The target is Immunity protein 53, a bacterial protein, of which this sequence may represent a single domain. Its binding site is built mostly from loops, and combines an acidic patch, a small hydrophobic surface and an extended C-terminal tail.

Target sequence: MAEWKPISITELYDQILKTETDLTGELWNFWQLIKITPSKWIEKEYGDEGDGFWVVAICGTKIIWYNDIEEGFNISDYKNYGQIEGYYCNQDELNWAVTRLFDLIKFGGEIIGQAGPPQNLA

The starting design is a helical minibinder of 89 residues: SELEASIEAAIRVVPDPELARRLREAYRRGDLQEILFALHQLQRKAVKRGRRDDAGVVGRAKYILVLRAGISKEQARAARARLRRFIAQ

Structure prediction before any mutation:
């Protein structure tokens, strides 16, 4: 029986590289503008298990971060640098997260298509 | 068990008789990878329907599976890989 461990920086880069080259044209340019050297940010509800989650892009008040519990990239807000506001459960590859954020910028509205945080049945 | 209860809650909020049967069978035989794969499929269904809270009920089952039921990283990544192949078809 294996104990869960947070993703290493090496494993994170493997996840990024998996679909990074699927980004072309405007999406490639957008990714180049928003990507950062990955940094662990605090997430209060679920992040303590792995000393935060890796944030890989910042665009305005939005971040792309890797949920290493769910094994996927997700988009959240932040108010204070270094603190993720909102936990989401998608298993998306990088290219889908980048596309989702790009679509928000192009068309407005809200981020759609992300699974909300864990819920008890009401 | 906590895992079983969370799986049953997920089945209740996202009706799908085939996935429910697969989840119950996988739970019975202790097949953690299949449980996770089926939970991924079930959650995707809730997300496609715009049912964010229902997706969260499924997400709780996934959280328990990963953090408390002892699924390995190899198994979890295999389930994600299966989901990607399923979506690509």
């Amino acid at each position: 029986m294996a104990e869960w461990k947070p993703i290493s920086i090496t494993e994170l880069y493997d996840q990024i590289l998996k679909t990074e080259t699927d980004l072309t044209g405007e999406l490639w340019n957008f990714w180049q503008l928003i990507k950062i050297t990955p940094s662990k940010w605090i997430e209060k509800e679920y992040g303590d298990e792995g000393d935060g989650f890796w944030v890989v892009a910042i665009c305005g008040t939005k971040i792309i971060w890797y949920n290493d519990i769910e094994e996927g990239f997700n988009i959240s807000d932040y108010k204070n640098y270094g603190q993720i506001e909102g936990y989401y459960c998608n298993q998306d590859e990088l290219n889908w997260a980048v596309t989702r954020l790009f679509d928000l910028i192009k068309f407005g509205g809200e981020i759609i298509g992300q699974a909300g945080p864990p819920q008890n049945l009401a | 068990s906590e895992l079983e209860a969370s799986i049953e809650a997920a089945i209740r909020v996202v009706p799908d008789p085939e996935l429910a049967r697969r989840l119950r069978e996988a739970y019975r035989r202790g097949d953690l990878q299949e449980i996770l794969f089926a939970l991924h499929q079930l959650q995707r269904k809730a997300v496609k329907r715009g049912r964010r809270d229902d997706a969260g009920v499924v997400g709780r089952a996934k959280y328990i599976l990963v953090l408390r039921a002892g699924i390995s990283k190899e198994q979890a990544r295999a389930a994600r890989a299966r989901l990607r192949r399923f979506i690509a078809q």

All structures and effects described here come from computational prediction, and none has been measured.

At the outset, the binder's fourth helix runs along the target's tail and sets Y63, V66 and L67 against the surface formed by target W4, Y46 and I69. Arginines on the fifth helix reach target E11, E71 and E93. Each variant is made from the best design so far, the incumbent, and compared with it.

With R60→K + V66→I, predicted binding is weaker. Binder R60 lies along target P118, Q119 and N120, hydrogen bonding to the last, while V66 rests on target W4 and I69. Both substitutions are conservative, but the variant cannot be placed reliably, so the cause is unclear.

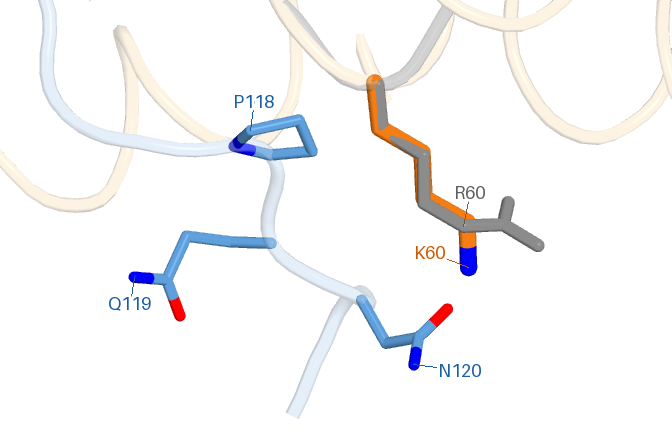
R60→K overlaid on the earlier pose, with the old side chain gray, the new one orange, and target P118, Q119 and N120 blue. The close-ups each come from a single predicted structure, whose polar contacts are dashed; the text goes by what most predictions agree on, which may be fewer bonds.

R77→P is predicted to diminish binding sharply. The arginine forms salt bridges with target E11 and E71. Proline has neither the charge nor a backbone amide hydrogen, so it probably removes those bridges and disturbs the fifth helix as well.

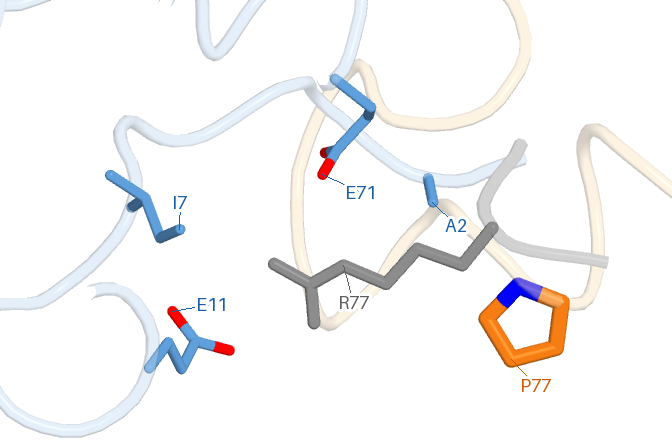
R77→P overlaid on the earlier pose, near target I7, E11 and E71.

On making V57→N + K73→E, the modelled interaction gets much weaker. Binder V57 contacts target Q119, and K73 grazes target K5, P6, I7 and E71. No dependable pose emerges. A glutamate might be repelled by target E71, though its effect cannot be separated from the loss of the valine.

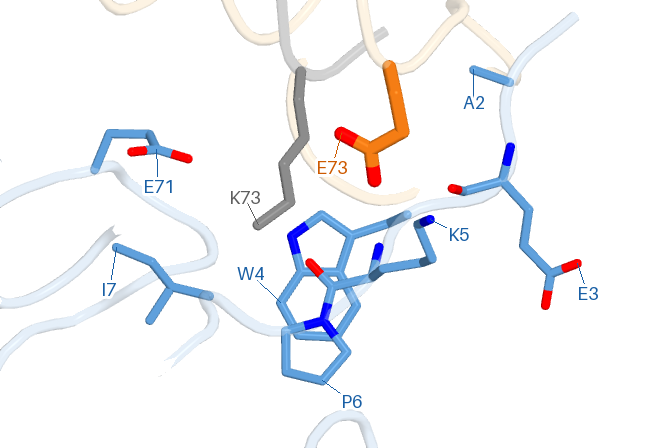
K73→E overlaid on the earlier pose, near target K5, P6, I7 and E71.

R52→K + K62→R is predicted to boost binding greatly, and becomes the incumbent. Where binder R52 simply leaned on target G116, K52 adds a backbone-to-backbone hydrogen bond to it and touches target Y88 and Q114. Binder K62 paired with target E70 and hydrogen bonded to Q91; the longer arginine bonds to the E70 backbone and pairs with E71. Binder H40 and Q43 also gain hydrogen bonds, to target Q91 and the C89 backbone respectively. Either substitution could be responsible.

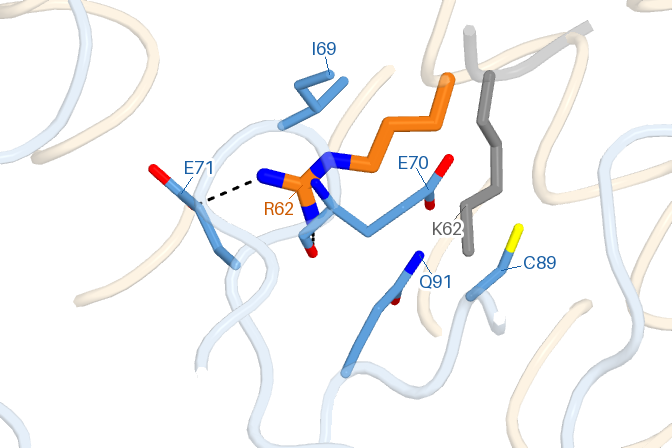
K62→R with target I69, E70, E71, C89 and Q91.

On this incumbent, R60→K + V66→I leaves predicted binding much reduced. The lysine retains target P118 and the hydrogen bond to N120, but no longer lies along Q119 and N120. Binder V66 now contacts only target W4, and isoleucine adds I69, so an extra hydrophobic contact evidently does not guarantee a gain.

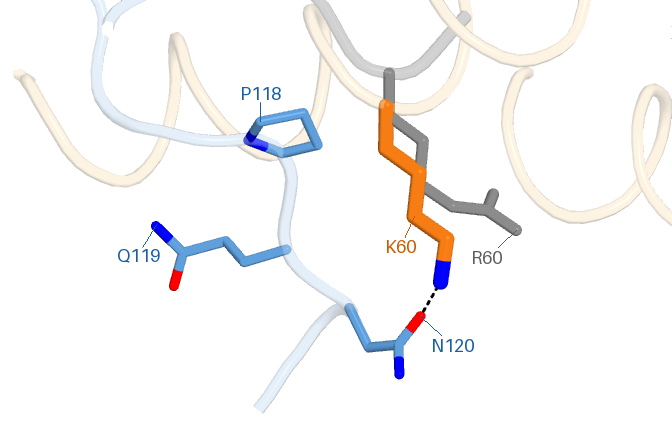
R60→K beside target P118, Q119 and N120.

A55→G + R60→E + V66→L is predicted to weaken binding severely. The original residues meet target A115, the P118 to N120 stretch and W4, respectively, and the new contacts are uncertain. Glycine may loosen the helix, glutamate reverses a charge and leucine changes the shape, and any of these could matter.

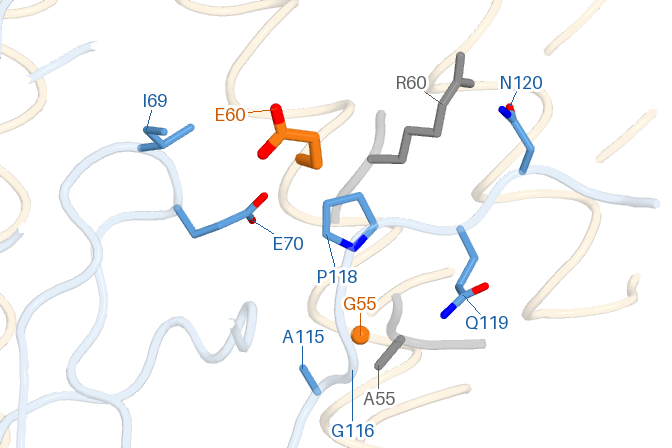
R60→E and A55→G overlaid on the earlier pose, near target A115, P118, Q119 and N120.

For R12→I + Q43→D + L67→D, predicted binding is far weaker. Binder R12 only brushes target L121, but Q43 hydrogen bonds to target C89 and Q91, and L67 sits against target W4, E49 and I69. The variant has no convincing placement. A carboxylate at binder position 67, between hydrophobic groups and a glutamate, is one plausible cause.

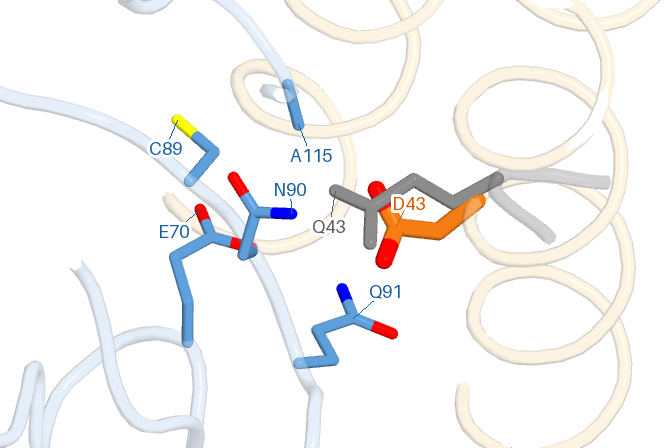
Q43→D overlaid on the earlier pose, near target C89, Q91 and A115.

With K73→Y alone, the modelled interaction gets much weaker. In the incumbent this lysine forms a salt bridge with target E11. A bulky, neutral ring cannot replace it, which suggests that the position needs a flexible, positively charged side chain.

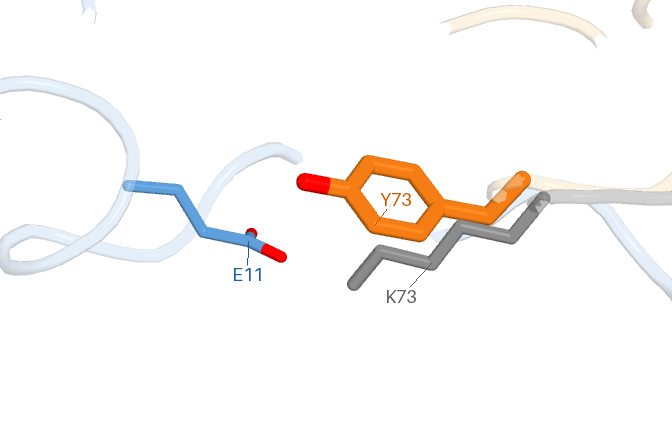
K73→Y overlaid on the earlier pose, near target E11.

A38→L + V66→I is predicted to diminish binding heavily. Binder A38 has no consistent contact with the target, so leucine might act through the binder's own fold, while V66 touches target W4. The new geometry is too uncertain to explain the loss.

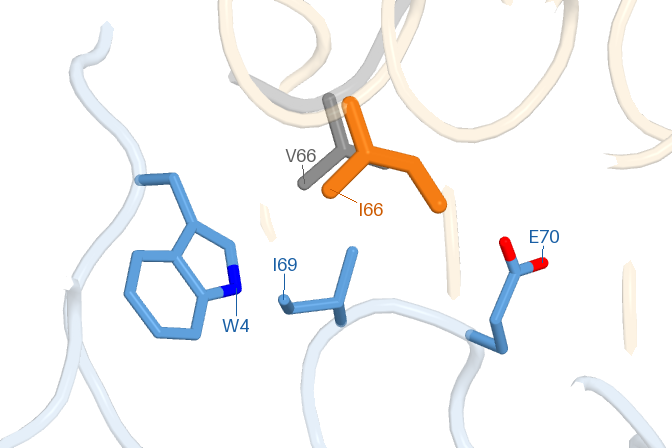
V66→I with target W4, I69 and E70.

When R60→K is made by itself, predicted binding is reduced. Lysine again keeps target P118 and the N120 hydrogen bond while giving up the broader contact with the tail, and binder V57 loses target L121. The drop is smaller than when V66→I accompanied it on this incumbent, implying that isoleucine carries its own cost.

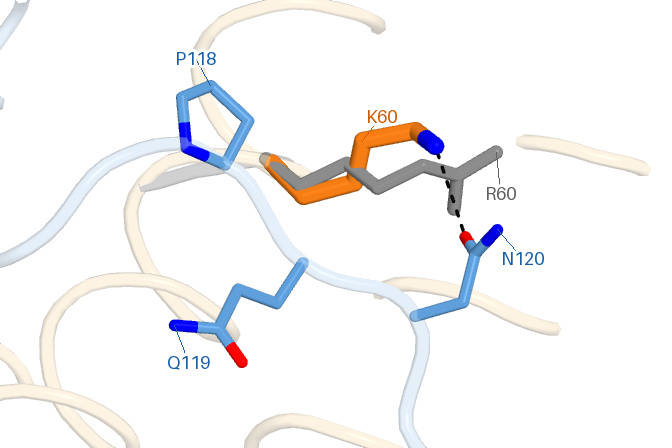
R60→K against target P118, Q119 and N120.

L36→Y + H40→L + K73→R is predicted to strengthen binding, and all three are carried forward. Binder Y36 skims target E70 and Q91, where leucine made no steady contact, and L40 stays against target Q91 without histidine's hydrogen bond. Binder R73 trades the bridge to target E11 for one to E71, and hydrogen bonds to the backbones of target K5 and D68. Binder R77 and R80 gain bridges to E71 too, although R62 loses some packing. The guanidinium's ability to bond in several directions is an attractive explanation, but K73→R is not isolated here.

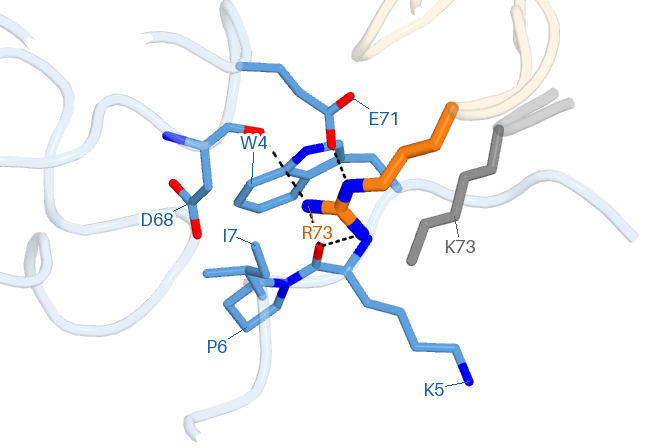
K73→R with target K5, D68 and E71, the old binder overlaid on the new pose.

With R60→K in this background, predicted binding is improved, and the lysine joins the incumbent. Its local changes are as before: target P118 and the N120 hydrogen bond stay, and the wider packing goes. These contacts do not explain the reversal; the effect apparently depends on the rest of the binder.

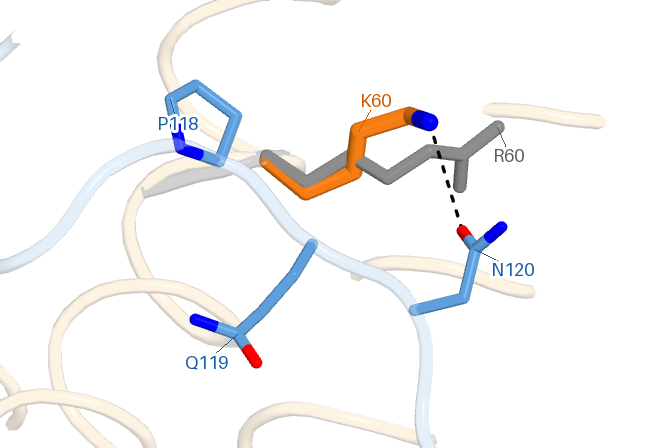
R60→K alongside target P118, Q119 and N120.

Y63→K + I71→L makes predicted binding much weaker. The binder's tyrosine spans target Y46, I69 and P118, whereas lysine reaches only Y46. Binder position 71 loses just a glancing contact with target A2, so the likelier cause is removal of the ring linking the hydrophobic surface to the tail.

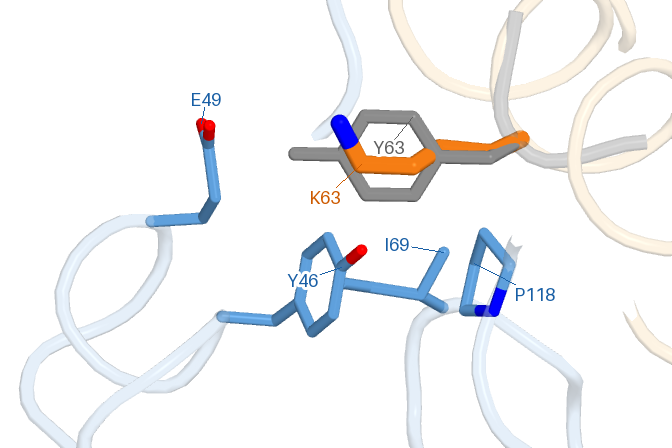
Y63→K among target Y46, E49, I69 and P118.

After the reversion K52→R, predicted binding is essentially unchanged, and the incumbent keeps its lysine. Arginine preserves the backbone bond to target G116, touches Y88 and hydrogen bonds to the backbones of target I111 and Q114. Either residue seems to serve, hinting that K62→R drove the earlier gain, although the background has since changed.

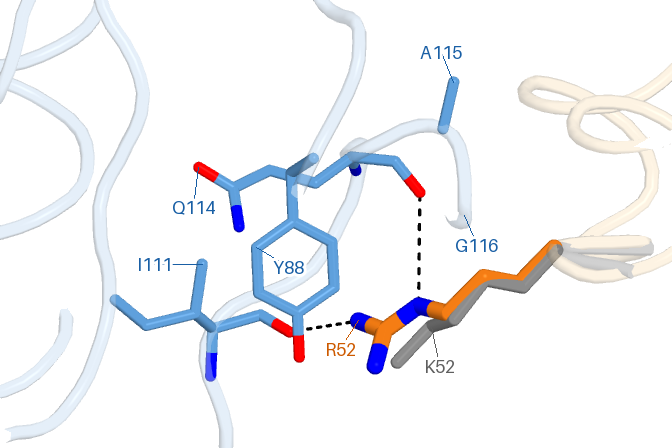
K52→R with target Y88, I111, Q114 and G116.

A55→Y + R73→L + R77→N is predicted to weaken binding greatly. Both binder arginines pair with target E71, which neither replacement can do, and tyrosine may be too large for the space against target A115. Without a trustworthy pose, these possibilities cannot be told apart.

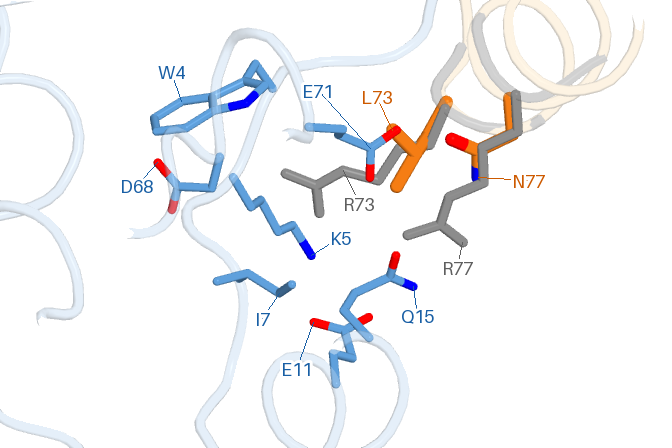
R73→L and R77→N overlaid on the earlier pose, near target K5, E11, D68 and E71.

With A55→M + R62→I + R80→H, the modelled interaction gets far weaker. In the incumbent, R62 pairs with target E70, R80 pairs with target E71, and A55 sits against target A115. The variant's placement is unresolved, but lost charge and added bulk are again reasonable suspects.

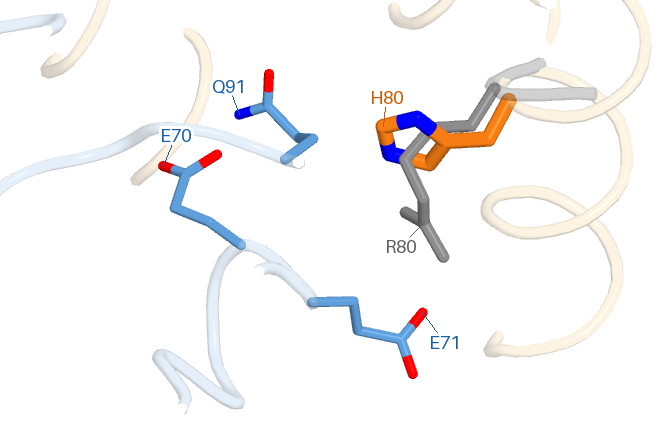
R80→H overlaid on the earlier pose, near target E70, E71 and Q91.

For K60→L + R73→K, predicted binding is greatly reduced. Leucine cannot make the side-chain hydrogen bond to target N120, and lysine is unlikely to hold target K5, D68 and E71 at once. No reliable pose is available, and since earlier incumbents carried K73, the loss cannot simply be assigned to that reversion.

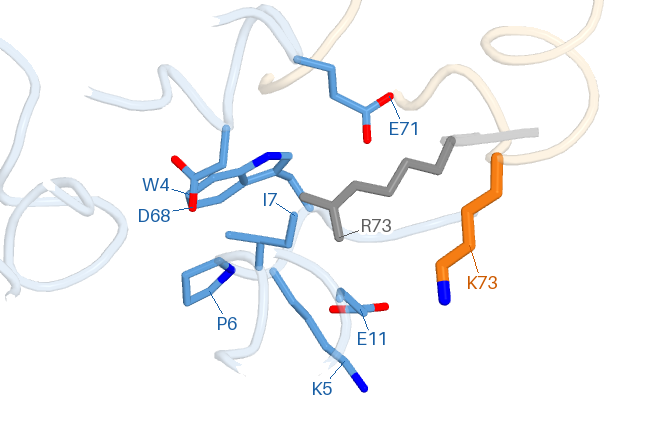
R73→K overlaid on the earlier pose, near target K5, E11, D68 and E71.

The best design overall carries L36→Y + H40→L + R52→K + R60→K + K62→R + K73→R, and is predicted to bind far more strongly than the start, with a confidently modelled interface.

Its sequence: SELEASIEAAIRVVPDPELARRLREAYRRGDLQEIYFALLQLQRKAVKRGRKDDAGVVGKARYILVLRAGISREQARAARARLRRFIAQ

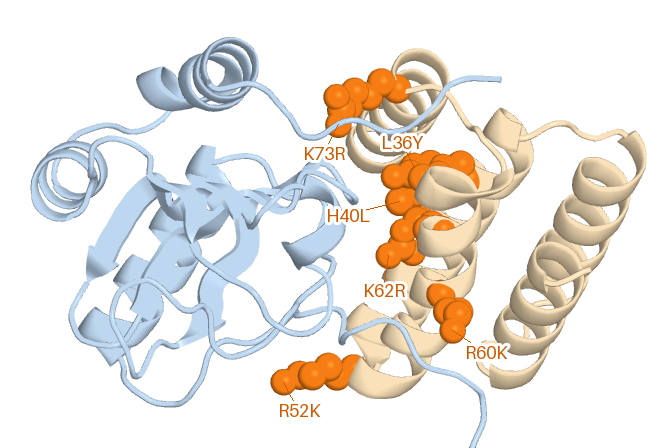
The final complex, with the target pale blue, the binder pale orange and the side chains that differ from the start as orange spheres.

Against this target, the predictions favor positive charge facing the acidic loop: binder R62 for target E70, and binder R73, R77 and R80 around target E71. Beside them they favor a hydrophobic face, with aromatic Y63, V66 and L67 covering target W4, Y46 and I69. Along the target's tail, binder positions 52 and 56 make backbone hydrogen bonds, 52 accepts lysine or arginine, and alanine fits at 55. Binder position 60 appears to need a long hydrogen bond donor for target N120, with the choice of lysine or arginine depending on context.

The predictions disfavor proline at binder position 77, tyrosine at 73 and isoleucine at 66. Less certainly, because the substitutions came in combination, they also argue against removing the basic residues, replacing the ring at 63, resizing 55, or placing acidic side chains at 43, 60, 67 or 73.